Biochemist: The target is the HPt domain of chemotaxis protein CheA from Borreliella burgdorferi: MEILDLENEELLGVFFEEAQNLVDILEENIMSLEDDPNNSDTIDEIFRAAHTLKGSSASLDMMELSDFTHIVEDVFDAIRDGKVNINNDLVDLLLSSLDVIKEMLALR

The starting binder is an antibody Fv: VH: QVQLQESGPGLVKPSQTLSLTCSFSGFSIDTTNVLLGWIRQPSGKGLEWLAHIMAYGVPNYNPSLKSRLTISKDTSKNQVSLKITSVTAADTAVYFCARMERDYDSIPSWGQGTLVTVSS VL: DIQMTQSTSSLSASVGDRVTITCRASQSISGWLNWYQQKPGKAVKLLIYWASRLQSGVPSRFSGSGSGTDYTLTISSLQQEDFATYFCQQGSDIPLTFGQGTKLEIK

Backbone model:
Amino acid sequence: MEILDLENEELLGVFFEEAQNLVDILEENIMSLEDDPNNSDTIDEIFRAAHTLKGSSASLDMMELSDFTHIVEDVFDAIRDGKVNINNDLVDLLLSSLDVIKEMLALR
Amino acid sequence: QVQLQESGPGLVKPSQTLSLTCSFSGFSIDTTNVLLGWIRQPSGKGLEWLAHIMAYGVPNYNPSLKSRLTISKDTSKNQVSLKITSVTAADTAVYFCARMERDYDSIPSWGQGTLVTVSS
Amino acid sequence: DIQMTQSTSSLSASVGDRVTITCRASQSISGWLNWYQQKPGKAVKLLIYWASRLQSGVPSRFSGSGSGTDYTLTISSLQQEDFATYFCQQGSDIPLTFGQGTKLEIK
């Protein structure tokens, strides 16, 4: 029995549960921006969830997920700076991107 | 109360392996939302992040030092360890263990530090 | 790697002064910036996280601001216990990196 194989399997399982939770947090908060686009607590939660997911995915060499989280941070940084306005098209784009991420996580 | 205590050799000869241990009290290192790690400070100089490890055992290393570093945890002893191979005088520093907050990559808890001198 | 620069290595001030310490990143760090206080013989203390959030237990005379590449720690009315070395640290990307420190000394 290889101890590293068991630890890697458990580690990946915990990561995927964590990643699913963080994606759910992102989805919930992005959806709520349709109704309250200037809610700073919601924007902060999106930043925090994306940042945490970025760190975890990079640690496991999941670079597609890590790249997505960078994009989320860049978008919301621009929103905080007033360079980009939240609108329904942007929310729809982000939610569609999250659906792709959910499909990638489900294949594991 | 969360407490962090470093333990190290004090003096190490060049080319040897430096081994450090951090003992934690006031929380279990199995807690899922923290990072446990090591930072060093050469005398009169800046701080350098070395490594951290997630509660699940995934390590991250400073890329400039990665080939010489090993971080590990021992949950039964509530300890985290760092090894640095092939040390030189450039590895002389105060070594801090740290409990990091994953959400912000901030370091709310630091040990007091332990001086390690590499001397020929 | 993201380099963090504190342009002032040493700064002299008197009790009651308003003190500003600056930190610049070599690329945007999107507000993932933390500030620390270091005193001889004491554990390093987190002051400010996420650019502007005050850590629990830190006096309100400490504040942080900034965005992108440029960040500031402010002490609104310097107290005797505030003479120390102050470091910034970015949390945007690995490796985590620190400024070289600004030592605040009694004038």

Where do they meet?

Structural biologist: On the target's helices. All structures and binding effects here come from computation rather than measurement. Numbering is sequential along each chain; H: and L: mark the antibody's heavy and light chains, and target residues have no prefix. CDR-H2 meets L11, V14 and S59, while CDR-H3 reaches E18, R48, H51 and T52. The light chain covers a surface including D44, F47, H51, K54, D77 and R80.

Biochemist: H:Y56 rests against L11 and V14, and H:R102 forms a salt bridge with E18. Do H:Y56W and H:R102K loosen the binder's hold?

Structural biologist: No, the predicted hold is about the same, so the start remains our working design. Tryptophan adds contact with E18 and S56, and lysine keeps the bridge, probably preserving both roles.

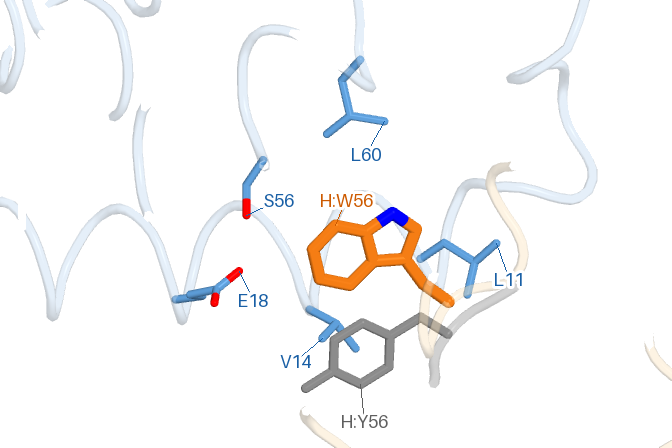
H:Y56W with the old side chain gray, the new one orange, and target residues L11, V14, E18, S56 and L60 blue. Each close-up shows one of several predicted models, with close polar atoms joined by dashes; the description keeps to bonds found in a majority of the models.

Biochemist: H:D105 in CDR-H3 hydrogen-bonds to H51. Is the H:D105Y design a poorer binder?

Structural biologist: No, it is predicted to be slightly better and becomes the working design. Tyrosine lies against H51, which may prefer packing to the aspartate's hydrogen bond. L:W32 also gains a hydrogen bond to E73.

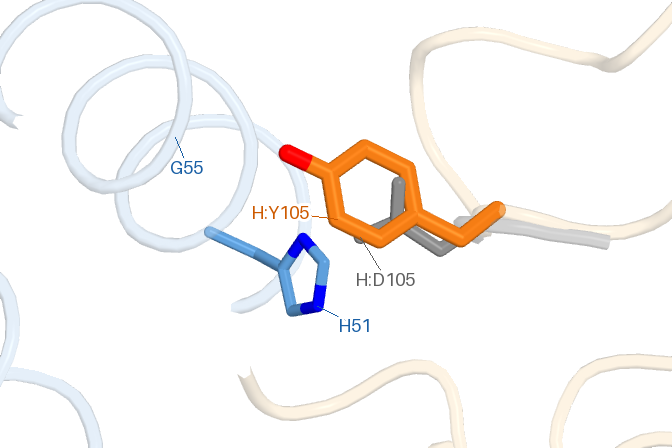
H:D105Y beside target H51 and G55.

Biochemist: L:S28 and L:S30 in CDR-L1 graze D77, the latter also R80, while L:D93 in CDR-L3 forms a salt bridge with K54. Are L:S28Y, L:S30R and L:D93S beneficial?

Structural biologist: No, together they are predicted to be detrimental. Tyrosine hydrogen-bonds to D77 and arginine pairs with D74, but the K54 bridge disappears. Removing a negative charge near K54 while adding a positive one may be costly, though no substitution is isolated here.

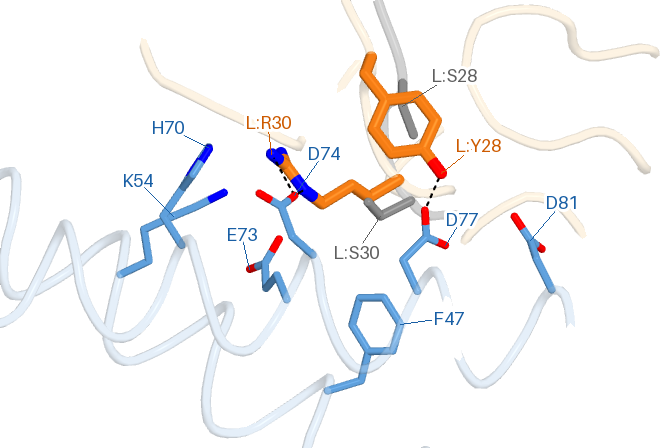
L:S30R and L:S28Y with target F47, K54, H70, E73, D74 and D77.

Biochemist: L:W32 in CDR-L1 lies against F47 and H51 and hydrogen-bonds to E73; H:Y56 covers L11 and V14. Would L:W32Y with H:Y56W hurt the grip?

Structural biologist: Yes, binding is expected to weaken. Yet L:Y32 keeps those partners and H:W56 adds F15, so the contacts offer no clear explanation.

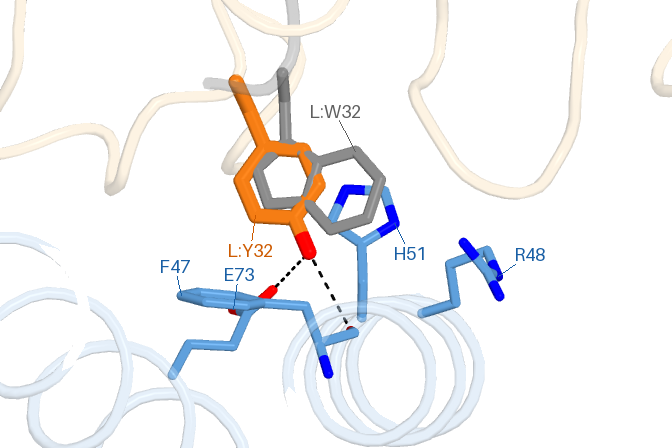
L:W32Y among target F47, R48, H51 and E73.

Biochemist: H:M54 in CDR-H2 only brushes S56. H:D103 in CDR-H3 pairs with R48 and hydrogen-bonds to T52 and, through its backbone, H51. Do H:M54Y and H:D103E reduce the hold?

Structural biologist: No, the modelled hold becomes firmer, and both join the working design. Tyrosine hydrogen-bonds to the S56 backbone, while glutamate retains only packing against R48. The new bond is a plausible source of the gain, but the substitutions arrive together.

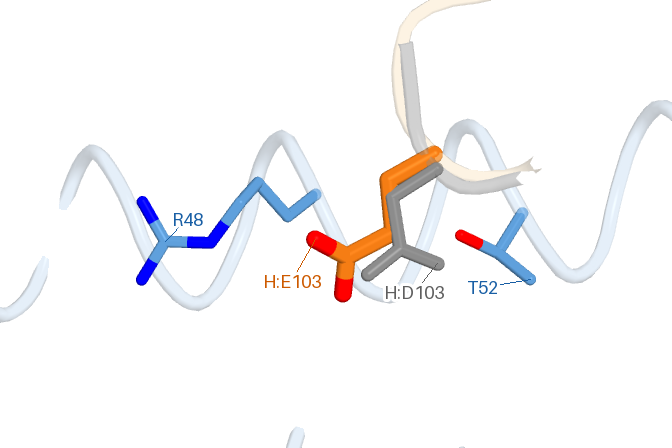
H:D103E beside target R48 and T52.

Biochemist: H:Y105 now just skims H51 and G55. L:R53 in CDR-L2 pairs with D44, and L:D93 with K54. Do H:Y105L, L:R53K and L:D93E make a poorer binder?

Structural biologist: No, a roughly equivalent one by prediction, so the working design stands. Both salt bridges fade, but leucine packs against H51 and H:Y54 gains a hydrogen bond to the G55 backbone. These may compensate, and both charges are conserved.

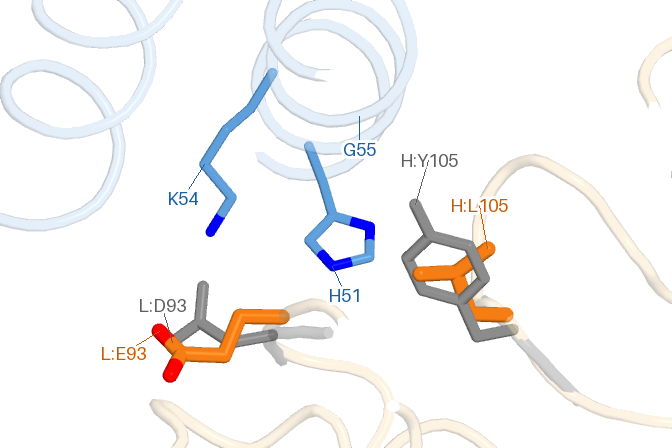
H:Y105L and L:D93E with target H51, K54 and G55.

Biochemist: H:Y56 touches L11 and V14 and now hydrogen-bonds to E18. L:S30 hydrogen-bonds to D77 and, through its backbone, R80. Can H:Y56W with L:S30R be considered beneficial?

Structural biologist: No, the computed effect is negligible. Tryptophan trades V14 and E18 for L12, F15, S56 and L60, and arginine bridges to D74. Its proximity to positive K54, and the loss of the L:R53 bridge to D44, may offset the gains.

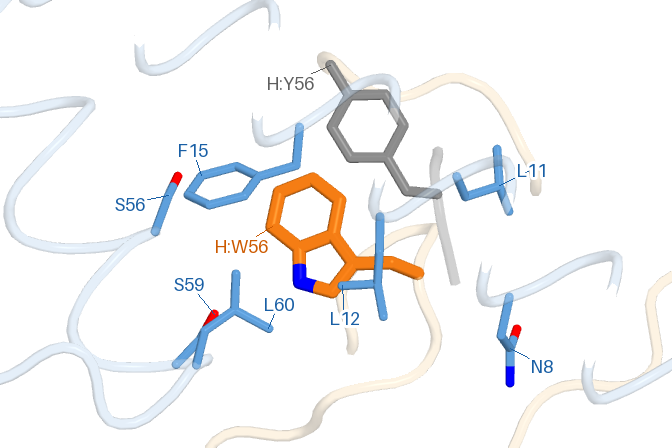
H:Y56W among target L11, L12, F15, S56 and L60.

Biochemist: H:Y54 hydrogen-bonds to the S56 backbone. Would H:Y54V hurt the grip?

Structural biologist: Yes, predicted binding weakens. Valine makes no lasting target contact, and H:Y56 loses L11. This position probably benefits from tyrosine's reach and hydroxyl, a combination neither valine nor methionine offers.

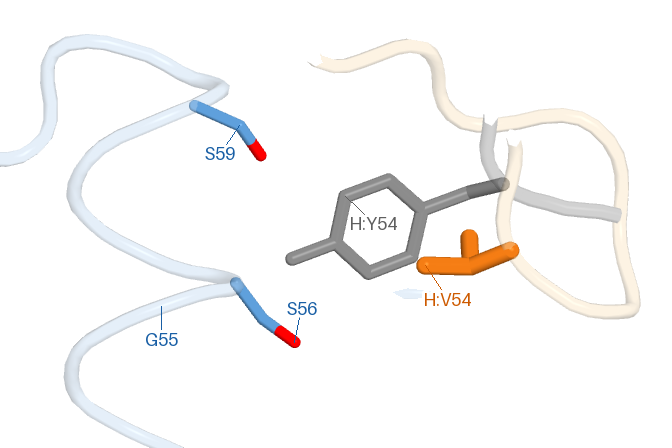
H:Y54V near target G55, S56 and S59.

Biochemist: In CDR-H3, H:M100 has no consistent target contact and H:Y104 leans on R48. L:S30 bonds to D77 and R80. Do H:M100I, H:Y104F and L:S30G loosen the hold?

Structural biologist: Yes, the computed hold is reduced. Isoleucine also finds no partner, while phenylalanine and glycine make only glancing contact. The binder shifts, and H:Y56 leaves L11 and V14. Lost packing may explain the decline, but I cannot assign it to one substitution.

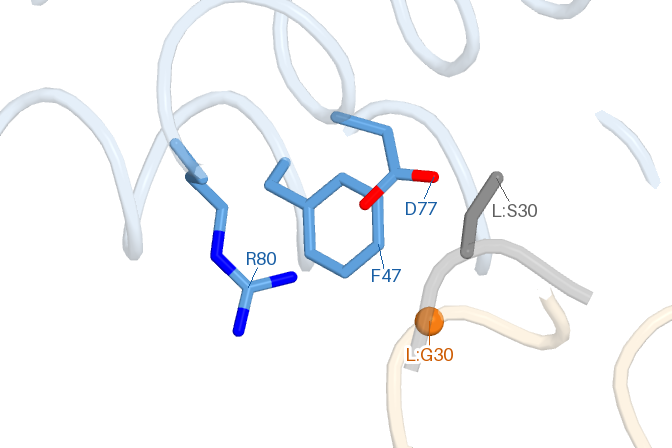
L:S30G near target F47, D77 and R80.

Biochemist: H:R102 pairs with E18 and touches T52, and L:S30 has its bonds to D77 and R80. Is a design with H:R102K and L:S30R a poorer binder?

Structural biologist: No, it is predicted to be about equivalent. Lysine keeps both partners, and arginine gains a hydrogen bond to H70 and a bridge to D74. However, H:Y56 and H:V58 both lose L11, perhaps cancelling any benefit.

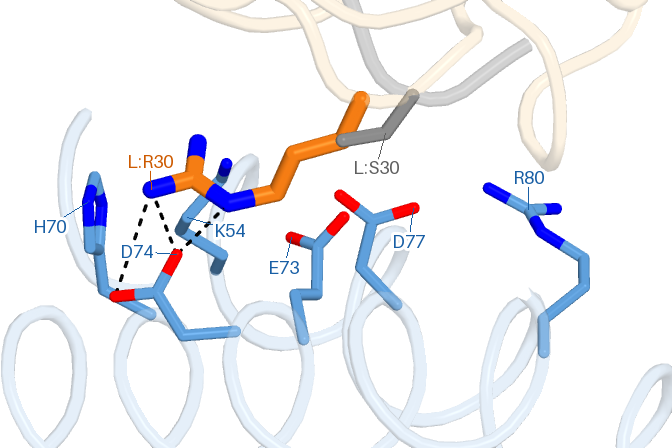
L:S30R among target K54, H70, E73, D74, D77 and R80.

Biochemist: H:Y56 contacts L11, V14 and E18, and H:Y104 contacts R48. Do H:Y56W and H:Y104F benefit engagement?

Structural biologist: No, they are modelled as detrimental. Tryptophan gains F15 and S56 but loses V14 and E18, and phenylalanine scarcely reaches R48. Both designs containing H:Y104F fare worse, suggesting that its missing hydroxyl matters, although neither isolates it.

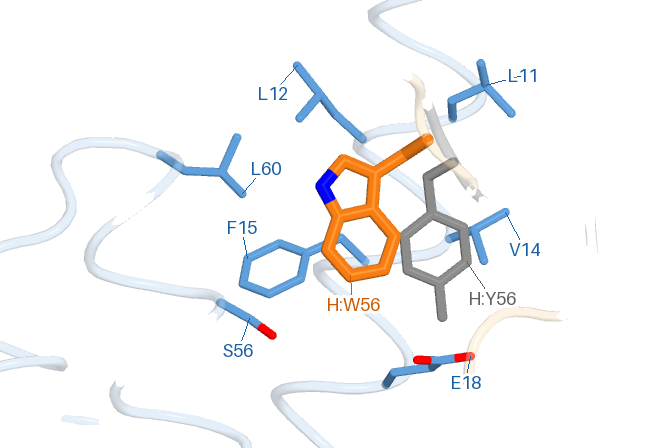
H:Y56W with target L11, V14, F15, E18 and S56.

Biochemist: L:W32 sits against F47 and H51. Would L:W32N hurt the grip?

Structural biologist: Yes, predicted binding is far worse. The binder cannot be placed reliably, so I have no new contacts to describe. Together with the tyrosine design, this suggests that F47 and H51 need a broad aromatic partner, which small, polar asparagine cannot supply.

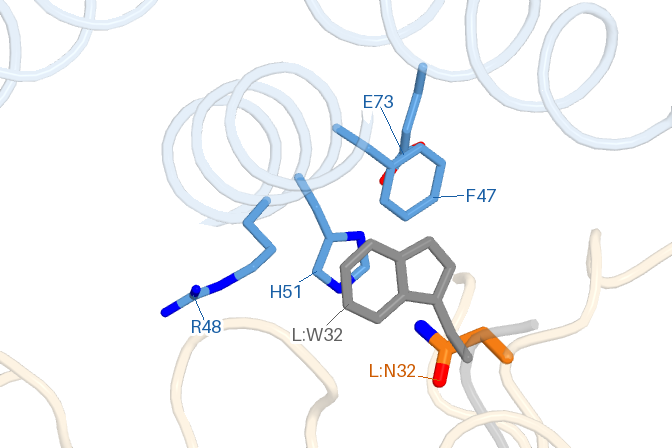
L:W32N with target F47, R48, H51 and E73.

Biochemist: H:T31 in CDR-H1 has no stable target partner, H:R102 meets E18 and T52, and L:S30 bonds to D77 and R80. Do H:T31D, H:R102K and L:S30G reduce the hold?

Structural biologist: No, the expected hold is essentially unaffected. Aspartate remains unengaged, lysine keeps both contacts, and glycine retains the backbone bond to R80. The serine's bond to D77 seems dispensable here.

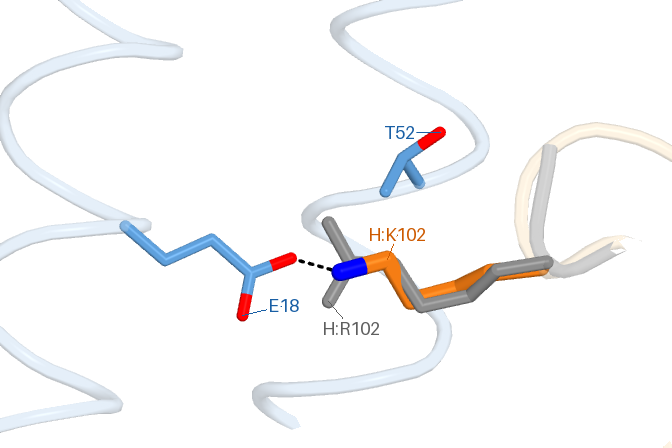
H:R102K beside target E18 and T52.

Biochemist: With H:R102 on E18 and T52 as before, does H:R102K alone give a poorer binder?

Structural biologist: No, the prediction is a comparable binder, and arginine stays. Lysine reproduces the salt bridge and the packing, so either long, positive side chain apparently serves.

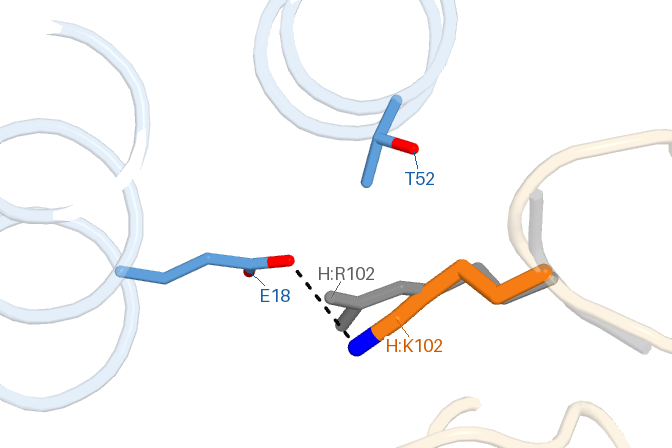
H:R102K with target residues E18 and T52.

Biochemist: H:Y56 touches L11 and V14 and hydrogen-bonds to E18, nearby H:V58 touches L11 and L60, and L:S30 bonds to D77 and R80. Can H:Y56F, H:V58A and L:S30R be regarded as beneficial?

Structural biologist: Yes, predicted binding improves, and all three enter the working design. Phenylalanine gives up E18 and nestles among L11, V14, F15, S56 and L60. Alanine meets S59 and L60, and arginine forms salt bridges with E73 and D74. A smaller neighbour may let the nonpolar ring settle into the hydrophobic patch. Still, the credit belongs to the combination; earlier designs with L:S30R show no improvement.

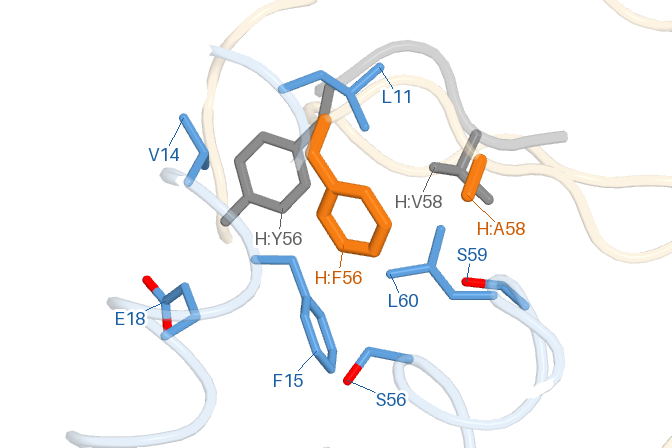
H:Y56F and H:V58A with target L11, V14, F15, E18, S56, S59 and L60.

Biochemist: L:D93 still pairs with K54. Would L:D93T hurt the grip?

Structural biologist: Yes, binding is predicted to weaken. Threonine makes no persistent contact, and L:S92 loses its backbone bond to K54. Designs with serine or threonine here both decline, whereas the glutamate design holds level even without the bridge, so negative charge near K54 may be what counts.

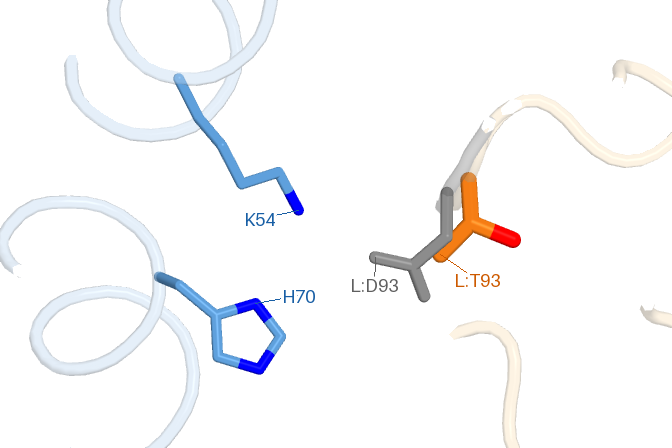
L:D93T near target K54 and H70.

Biochemist: Which design is best overall?

Structural biologist: The one carrying H:M54Y, H:Y56F, H:V58A, H:D103E, H:D105Y and L:S30R. Its interface is confidently modelled, and it is predicted to bind far better than the start.

Its sequence is: VH: QVQLQESGPGLVKPSQTLSLTCSFSGFSIDTTNVLLGWIRQPSGKGLEWLAHIYAFGAPNYNPSLKSRLTISKDTSKNQVSLKITSVTAADTAVYFCARMEREYYSIPSWGQGTLVTVSS VL: DIQMTQSTSSLSASVGDRVTITCRASQSIRGWLNWYQQKPGKAVKLLIYWASRLQSGVPSRFSGSGSGTDYTLTISSLQQEDFATYFCQQGSDIPLTFGQGTKLEIK

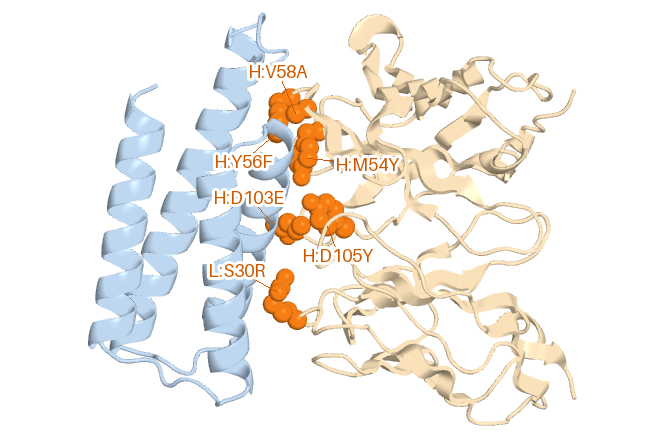
The whole final complex, with the target pale blue, the binder pale orange, and side chains that differ from the start as orange spheres.

Biochemist: What does this target want from a binder?

Structural biologist: The predictions favor aromatic anchors, most clearly tryptophan at L:32 against F47 and H51, and tyrosine at H:54 reaching the backbone of G55 and S56. They also favor, as a set, phenylalanine at H:56 in the hydrophobic patch around F15, alanine at H:58, and arginine at L:30 facing E73 and D74. Tyrosine at H:105 has a slight edge over aspartate.

Around those anchors, they favor complementary charges: an acid at L:93 near K54, and arginine or lysine at H:102 for E18. The best design also pairs H:E103 with R48 and L:R53 with D44. They argue against shrinking L:W32 or H:Y54, neutralizing L:D93 and, less certainly, removing the hydroxyl of H:Y104 beside R48. Extra bulk alone is no guide, since no design with tryptophan at H:56 improves predicted binding.